The target is a bacterial HTH hxlR-type domain-containing protein.

Target sequence: MENVNEEILLKCPIEKTMSVIGGKWTFLILRDLFYGPKRFAELERRLSGISPRTLSLRLKELEQENIIKRTIYSTMPPHVEYSLTKKGETLRPIFDAMKDWGNEWKILDE

Starting nanobody, numbered sequentially along the chain: QVQLQESGGGLVQAGGSLRLSCAASGSIFSFAYMGWYRQAPGKQREFVAISDDRETKYAGSVKGRFTISRDNAKNTVYLQMNSLEPEDTAVYYCNVLQGDDLYWGQGTQVTVSA

Folding the sequences together gives this model.
Amino acid sequence: MENVNEEILLKCPIEKTMSVIGGKWTFLILRDLFYGPKRFAELERRLSGISPRTLSLRLKELEQENIIKRTIYSTMPPHVEYSLTKKGETLRPIFDAMKDWGNEWKILDE
Amino acid sequence: QVQLQESGGGLVQAGGSLRLSCAASGSIFSFAYMGWYRQAPGKQREFVAISDDRETKYAGSVKGRFTISRDNAKNTVYLQMNSLEPEDTAVYYCNVLQGDDLYWGQGTQVTVSA
């Protein structure tokens, strides 16, 4: 069995992208954040069926990848907002293309 | 649900130190924010310190004198208060912010005499 060349693995940019944004919940979180900062409860309401634990883990993963940021407001009472970073905003053309493709096939549904 | 119990308050002379503890019970995410607010008589409850798994923030009036720390194995947050001043006299409240769910303790009195 040949050793996999590390350069070949690093030259698969689609897999790299999917490692960050892949998965239903992760994609839907990002979609909603393109409309502006959201609180946890707002995301939870918009993502019907997601558990708070799953939402929390997906948000943590996106934050670790520097796609979103978590901002704590030390007001009374305190609250947290999630928003896209500059890196996260660069994903918008990808999401727009997916939306366009999905809308095109919806037209075929009589 | 989350229940919070503060301890460690008391009377101390200016320049002294106190360590507050807050034990949390219930299901807490490792990345929940835990923190301390305080309320002096006749004033609004105000921010003191807050921490999660990545960051710590302090009110400007306590920065350098107070240190928040967290023991996740015990679900306990601490506030080490050094170089106390009479203006630090207040009821200190522990909180946990988990998602949008905000929980408060009953508070512990800290009194700093001149």
């Amino acid at each position: 069995m040949e050793n996999v060349n590390e350069e070949i693995l690093l030259k698969c940019p689609i897999e790299k992208t999917m490692s960050v944004i892949g998965g239903k919940w992760t994609f839907l979180i990002l979609r909603d954040l393109f409309y502006g900062p959201k609180r946890f409860a707002e995301l939870e309401r918009r993502l019907s069926g997601i558990s708070p634990r799953t939402l929390s883990l997906r948000l943590k993963e996106l934050e670790q990848e520097n796609i979103i940021k978590r901002t704590i407001y030390s007001t009374m009472p305190p609250h947290v907002e999630y928003s896209l970073t500059k890196k996260g905003e660069t994903l918008r053309p990808i999401f727009d293309a997916m939306k366009d493709w999905g809308n095109e096939w919806k037209i075929l549904d009589e | 649900q989350v229940q919070l119990q503060e301890s460690g308050g008391g009377l101390v002379q200016a320049g002294g130190s106190l360590r507050l503890s807050c034990a949390a019970s219930g299901s807490i995410f490792s990345f929940a924010y835990m923190g301390w607010y305080r309320q002096a008589p006749g004033k609004q409850r105000e921010f003191v310190a807050i921490s999660d798994d990545r960051e710590t923030k302090y009110a400007g009036s306590v920065k350098g004198r107070f240190t928040i720390s967290r023991d996740n194995a015990k679900n306990t947050v601490y506030l080490q208060m050094n170089s106390l001043e009479p203006e630090d006299t207040a009821v200190y409240y522990c909180n946990v912010l988990q998602g949008d769910d905000l929980y408060w303790g009953q508070g512990t009195q800290v009194t700093v005499s001149a």

All structures and outcomes described here come from computation, and none has been measured in an experiment.

## Round 1: F31S, Y33W, K57R and L97I

With F31S and Y33W in CDR1, K57R in CDR2 and L97I in CDR3, the nanobody ranks lower than the starting design, which remains the template. W33 and R57 reproduce the contacts of their predecessors around the target's I72. S31 trades a ring lying against target S56 and K60 for a hydrogen bond to S56, and I97 still reaches target P78 but loses H79. Reduced packing may be the cost, though no single change can be blamed.

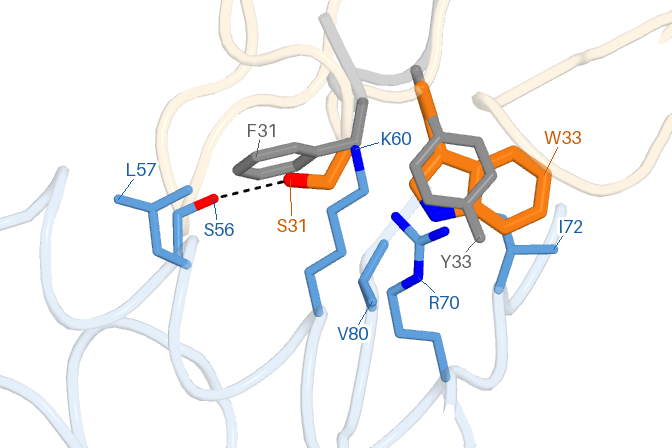
F31S and Y33W near target S56, K60, R70, I72 and V80, with old side chains gray, new ones orange and target residues blue. Only one of the repeated predictions is pictured each time, with dashes for its possible hydrogen bonds; some don't hold up in repeat predictions, and the text doesn't count them.

## Round 2: L97M

On its own, L97M in CDR3 is predicted to be harmful. The leucine rests against the target's P78 and H79, whereas the methionine variant cannot be placed reliably, so its contacts are unknown. Methionine is also hydrophobic, but longer and more flexible, which suggests that shape matters here.

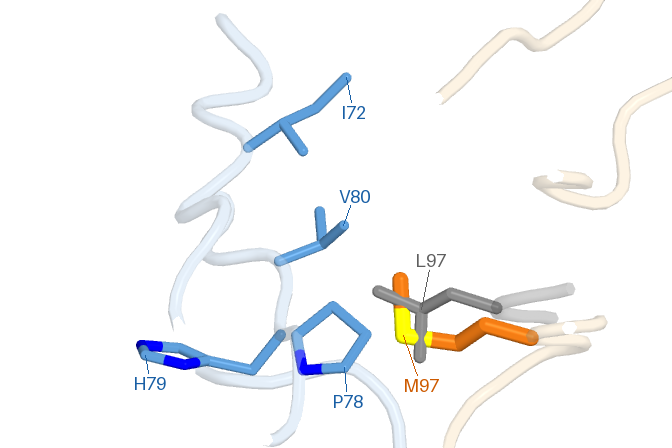
L97M beside target I72, P78, H79 and V80.

## Round 3: K57I

K57I in CDR2 is computed to be harmless, and the template keeps its lysine. K57 lies along the target's I72 and hydrogen bonds to its backbone, while isoleucine only grazes that residue. The lysine's contacts apparently contribute little.

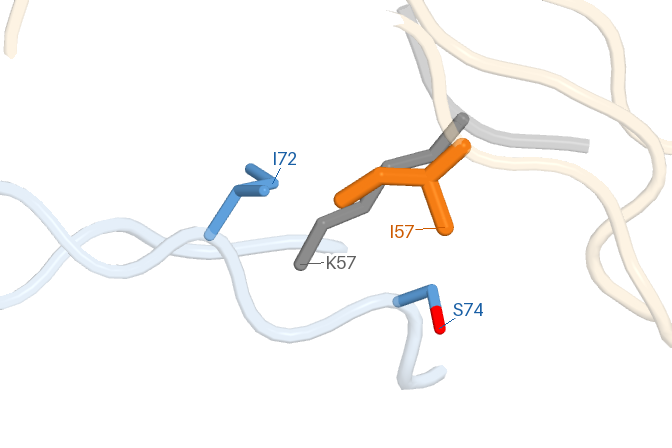
K57I with target I72 and S74.

## Round 4: F29N, S30N, N95L and D100E

Combining F29N and S30N in CDR1 with N95L and D100E in CDR3 leaves predicted affinity about level, and none is adopted. N29 gives up the ring's contact with target P52 and S56, N30 finds no lasting partner, and L95 stays at the fringe of target P78. E100 retains the salt bridge to target R39 but drops the hydrogen bond to the A41 backbone. These losses may be minor, or effects within the group may cancel.

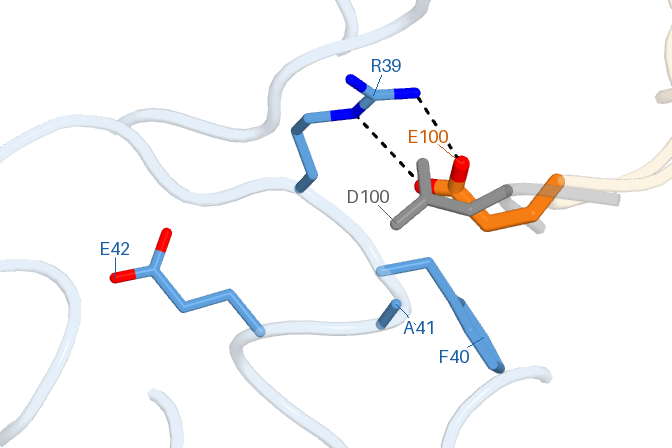
D100E near target R39, F40, A41 and E42.

## Round 5: L97Y

Predicted affinity falls with L97Y, so the CDR3 leucine stays. As with methionine, no trustworthy pose emerges. A large, polar-tipped ring may fit poorly where leucine meets the target's P78 and H79, but there are no modelled contacts to confirm that.

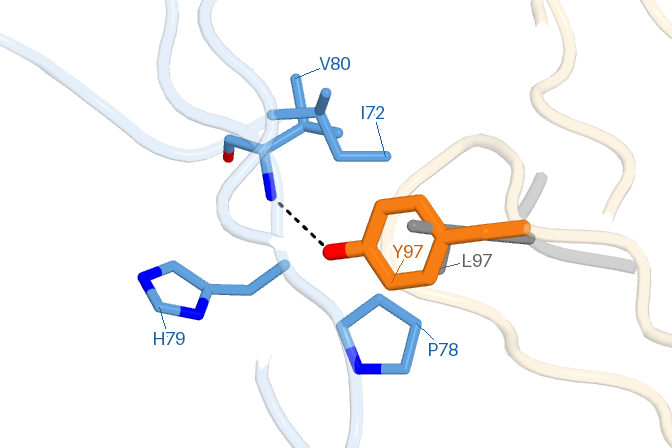
L97Y beside target I72, P78, H79 and V80.

## Round 6: F31Q, D52Q, R54Q and L97T

The design carrying F31Q in CDR1, D52Q and R54Q in CDR2, and L97T in CDR3 ranks far lower and is set aside. In the template, F31 and L97 supply hydrophobic contact, D52 forms a salt bridge with target R70, and R54 forms one with target E63. All become neutral polar residues, and the complex can no longer be modelled with confidence. Removing packing and charge pairing together is a plausible cause, but the shares cannot be separated.

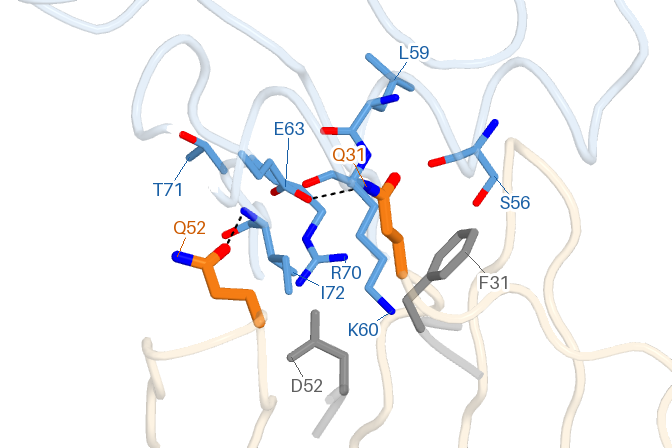
F31Q and D52Q with target S56, L59, K60, E63, R70 and I72.

## Round 7: F29Y, S30D, A32V and E55Q

Predicted affinity rises with F29Y, S30D and A32V in CDR1 plus E55Q in CDR2, and this design becomes the template. Y29 keeps the phenylalanine's contacts with target P52 and S56 and extends to R53. Where serine only brushed target K60, D30 forms a salt bridge with it and a hydrogen bond to S56. V32 reaches target R70 and V80, which alanine did not, while Q55 remains peripheral.

The binder's F31 and D52 lose their polar links to target R70 along the way. Broader coverage by CDR1 probably outweighs this, although the credit belongs to the group.

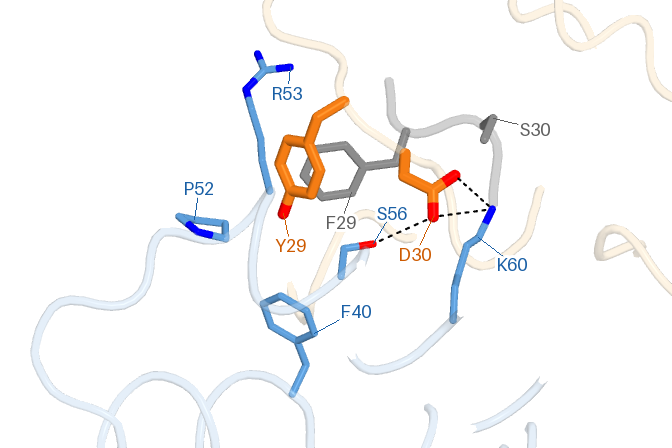
F29Y and S30D near target F40, P52, R53, S56 and K60.

## Round 8: G99Y

G99Y in CDR3 is computed to be unfavorable and is not kept. Glycine sits just within reach of target F40, and the new tyrosine lies against F40, P52 and S56. However, the binder's Y29 loses its hold on P52, R53 and S56. The two rings appear to compete for the same helical surface, so the new contacts come at the expense of existing ones.

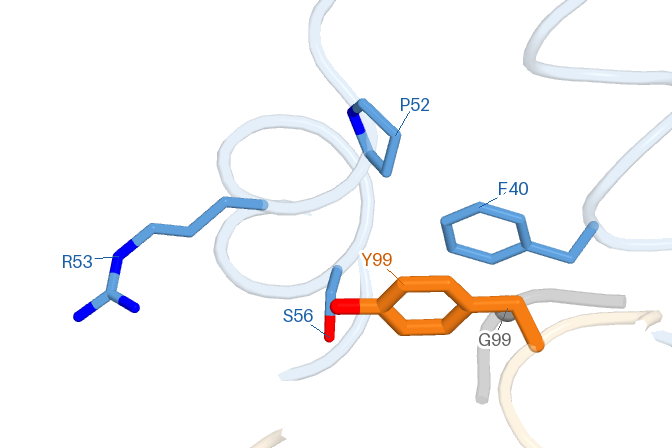
G99Y with target F40, P52, R53 and S56.

## Round 9: D52Q

Tested alone, D52Q in CDR2 decreases predicted affinity, and the aspartate stays. Either side chain touches target I72, so the visible differences lie among the neighbors. The binder's D53 loses a salt bridge with target K60 and sits near the like-charged E63, while its R54 and I50 lose packing against target E63 and S74, respectively. Binder D30 gains a salt bridge with target R70, evidently without compensating. The short, acidic D52 may help position the loop.

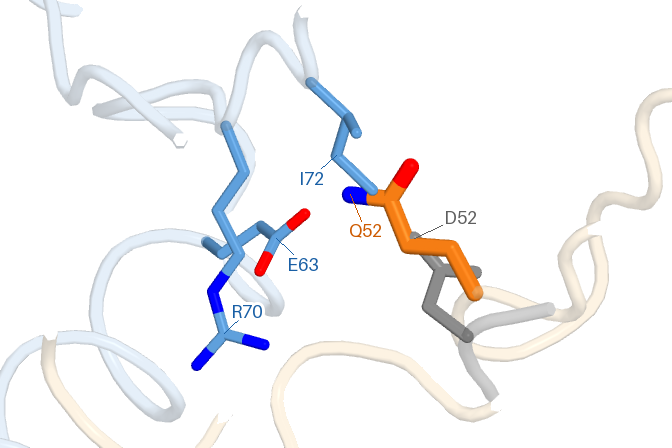
D52Q near target E63, R70 and I72.

## Round 10: D30Q

D30Q in CDR1 ranks lower, leaving the template as it is. Glutamine gives up the aspartate's salt bridge to target K60 and hydrogen bond to S56, and only skims L57 and K60. The binder's V32 also comes away from target R70 and V80, although its D52 and L97 gain contacts. In this template a short acid seems better suited to the nearby lysine than a longer, neutral amide.

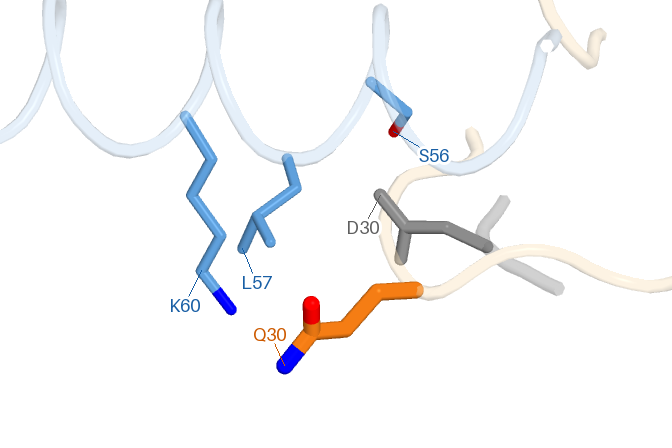
D30Q beside target S56, L57 and K60.

## Round 11: Y33L

Y33L in CDR1 is predicted to be helpful and joins the template. Tyrosine touches the target's I72, P78 and V80; leucine keeps I72 and V80 and exchanges P78 for R70. Around it, binder F31 settles against target L59 and K60, and binder S27 gains a hydrogen bond to target R53.

A compact aliphatic side chain may let the loop seat better on these strand residues, a reading compatible with the bulky tryptophan in round 1. Binder D30 loses its bonds to target S56 and K60, so those are not indispensable.

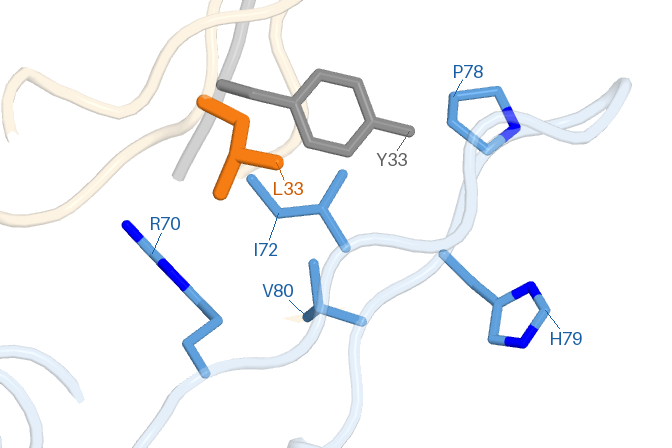
Y33L with target R70, I72, P78, H79 and V80.

## Round 12: D100E

Predicted affinity decreases when D100E in CDR3 is made alone, so the aspartate is retained. Glutamate preserves the salt bridge to target R39 and the hydrogen bond to the A41 backbone, but loses contact with F40. Farther away, binder S27 and F31 let go of target R53 and L59. With the charge unchanged, the extra methylene probably disturbs the fit. In round 4, the different template or the accompanying changes may have hidden such a cost.

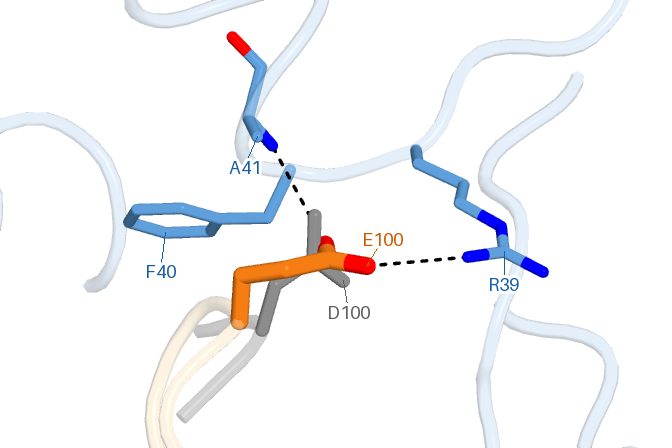
D100E near target R39, F40 and A41.

## Round 13: L102N

L102N in CDR3 is computed to be favorable and is carried forward. Asparagine keeps the leucine's contact with target P77 and P78 and adds a hydrogen bond to the P78 backbone. The binder's I50, N95 and L97 also close in on P78. Proline has no backbone NH, but its carbonyl can accept a hydrogen bond, so a small amide that both touches the rings and donates to the backbone seems well matched to this loop.

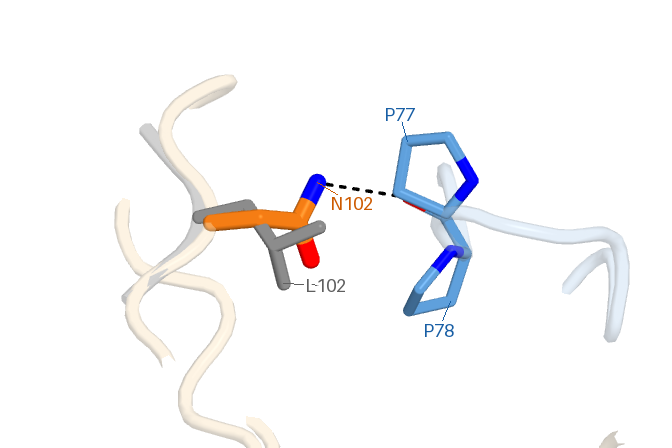
L102N beside target P77 and P78.

## Round 14: K57I

In the current template, K57I in CDR2 again ranks about the same, and lysine stays. Isoleucine now rests against target I72, but cannot make the lysine's hydrogen bond to its backbone. Together with round 3, this suggests that neither that bond nor the positive charge matters much.

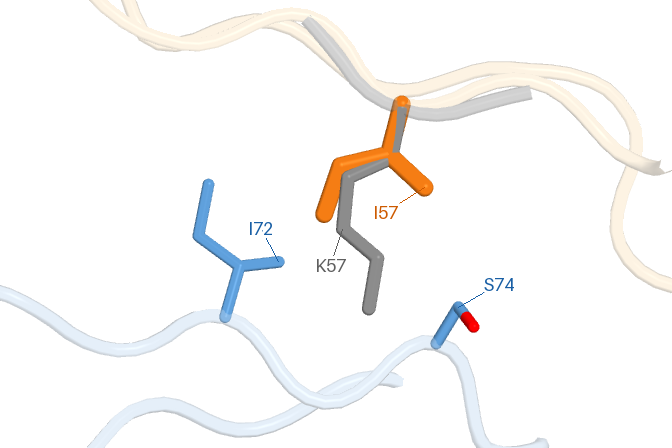
K57I with target I72 and S74.

## Round 15: R54T

R54T in CDR2 is predicted to be harmless and is not adopted. Arginine lies against target E63 and forms a salt bridge with it, whereas threonine hardly reaches it. Exposed salt bridges often yield little because both partners must shed water, which may be the case here.

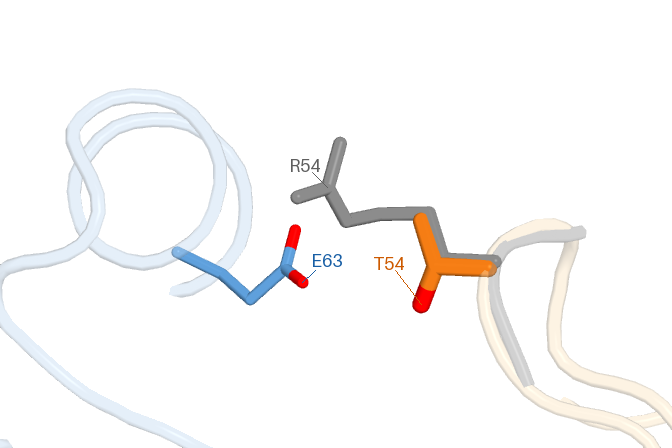
R54T near target E63.

## Round 16: F31I

Predicted affinity is essentially unchanged by F31I in CDR1, and phenylalanine is retained. F31 touches target L59, K60, E63 and R70 and makes a backbone hydrogen bond to R70, while isoleucine has no persistent contact. Binder D30 and V32 regain target S56 and R70, respectively, but binder L33, I50 and L97 each lose packing. The contacts do not readily explain why so much rearrangement costs so little.

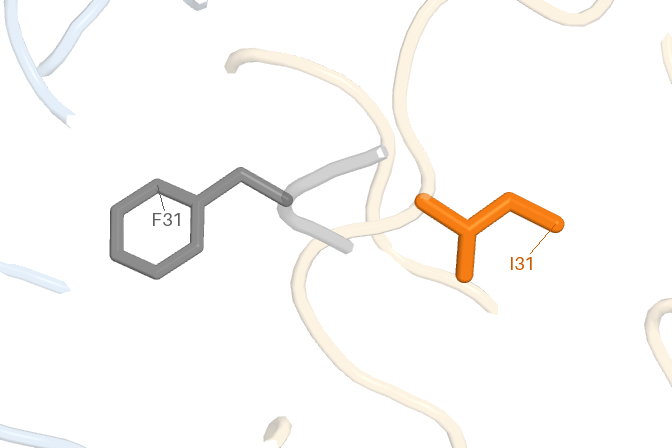
F31I, with the old binder laid onto the new pose.

## What the target wants

The best design is the one from round 13, carrying F29Y, S30D, A32V, Y33L, E55Q and L102N. It ranks far higher than the starting nanobody, and its interface is modelled with confidence.

Final sequence: QVQLQESGGGLVQAGGSLRLSCAASGSIYDFVLMGWYRQAPGKQREFVAISDDRQTKYAGSVKGRFTISRDNAKNTVYLQMNSLEPEDTAVYYCNVLQGDDNYWGQGTQVTVSA

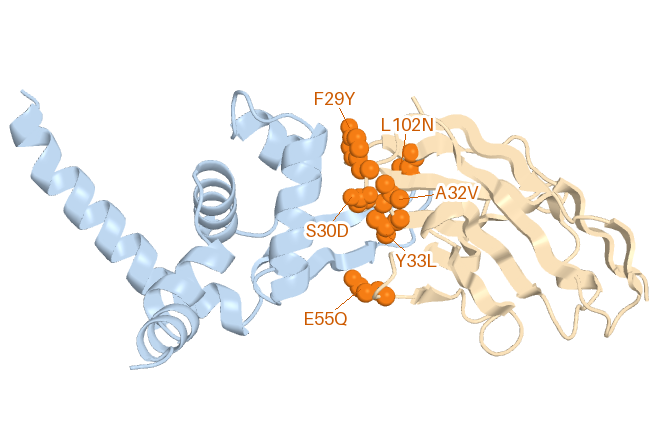
The whole final complex, with the target pale blue, the binder pale orange and side chains that differ from the start as orange spheres.

The predictions favor compact hydrophobic side chains against the target's strands and adjoining proline loop: leucine at binder position 33 for I72 and V80, and leucine at 97 for P78, H79 and V80. At 102 they prefer asparagine, which can hydrogen bond to the target's P78 backbone. Framework residues Y37, R45, F47 and W104 cover target S74 through P78, but were never varied.

Elsewhere, the predictions favor aspartate over glutamate at binder position 100, facing target R39 to A41, and over glutamine at 52, beside target R70. Aspartate also beats glutamine at 30, although its bonds to the target do not persist. The binder's Y29 covers the helical patch at target P52, R53 and S56, though its benefit was never isolated.

Binder positions 31, 54 and 57 tolerate isoleucine, threonine and isoleucine, respectively, with no predicted gain. The predictions argue against methionine or tyrosine at 97, a ring at 99 that competes with Y29, and stripping away hydrophobic and charged contacts together.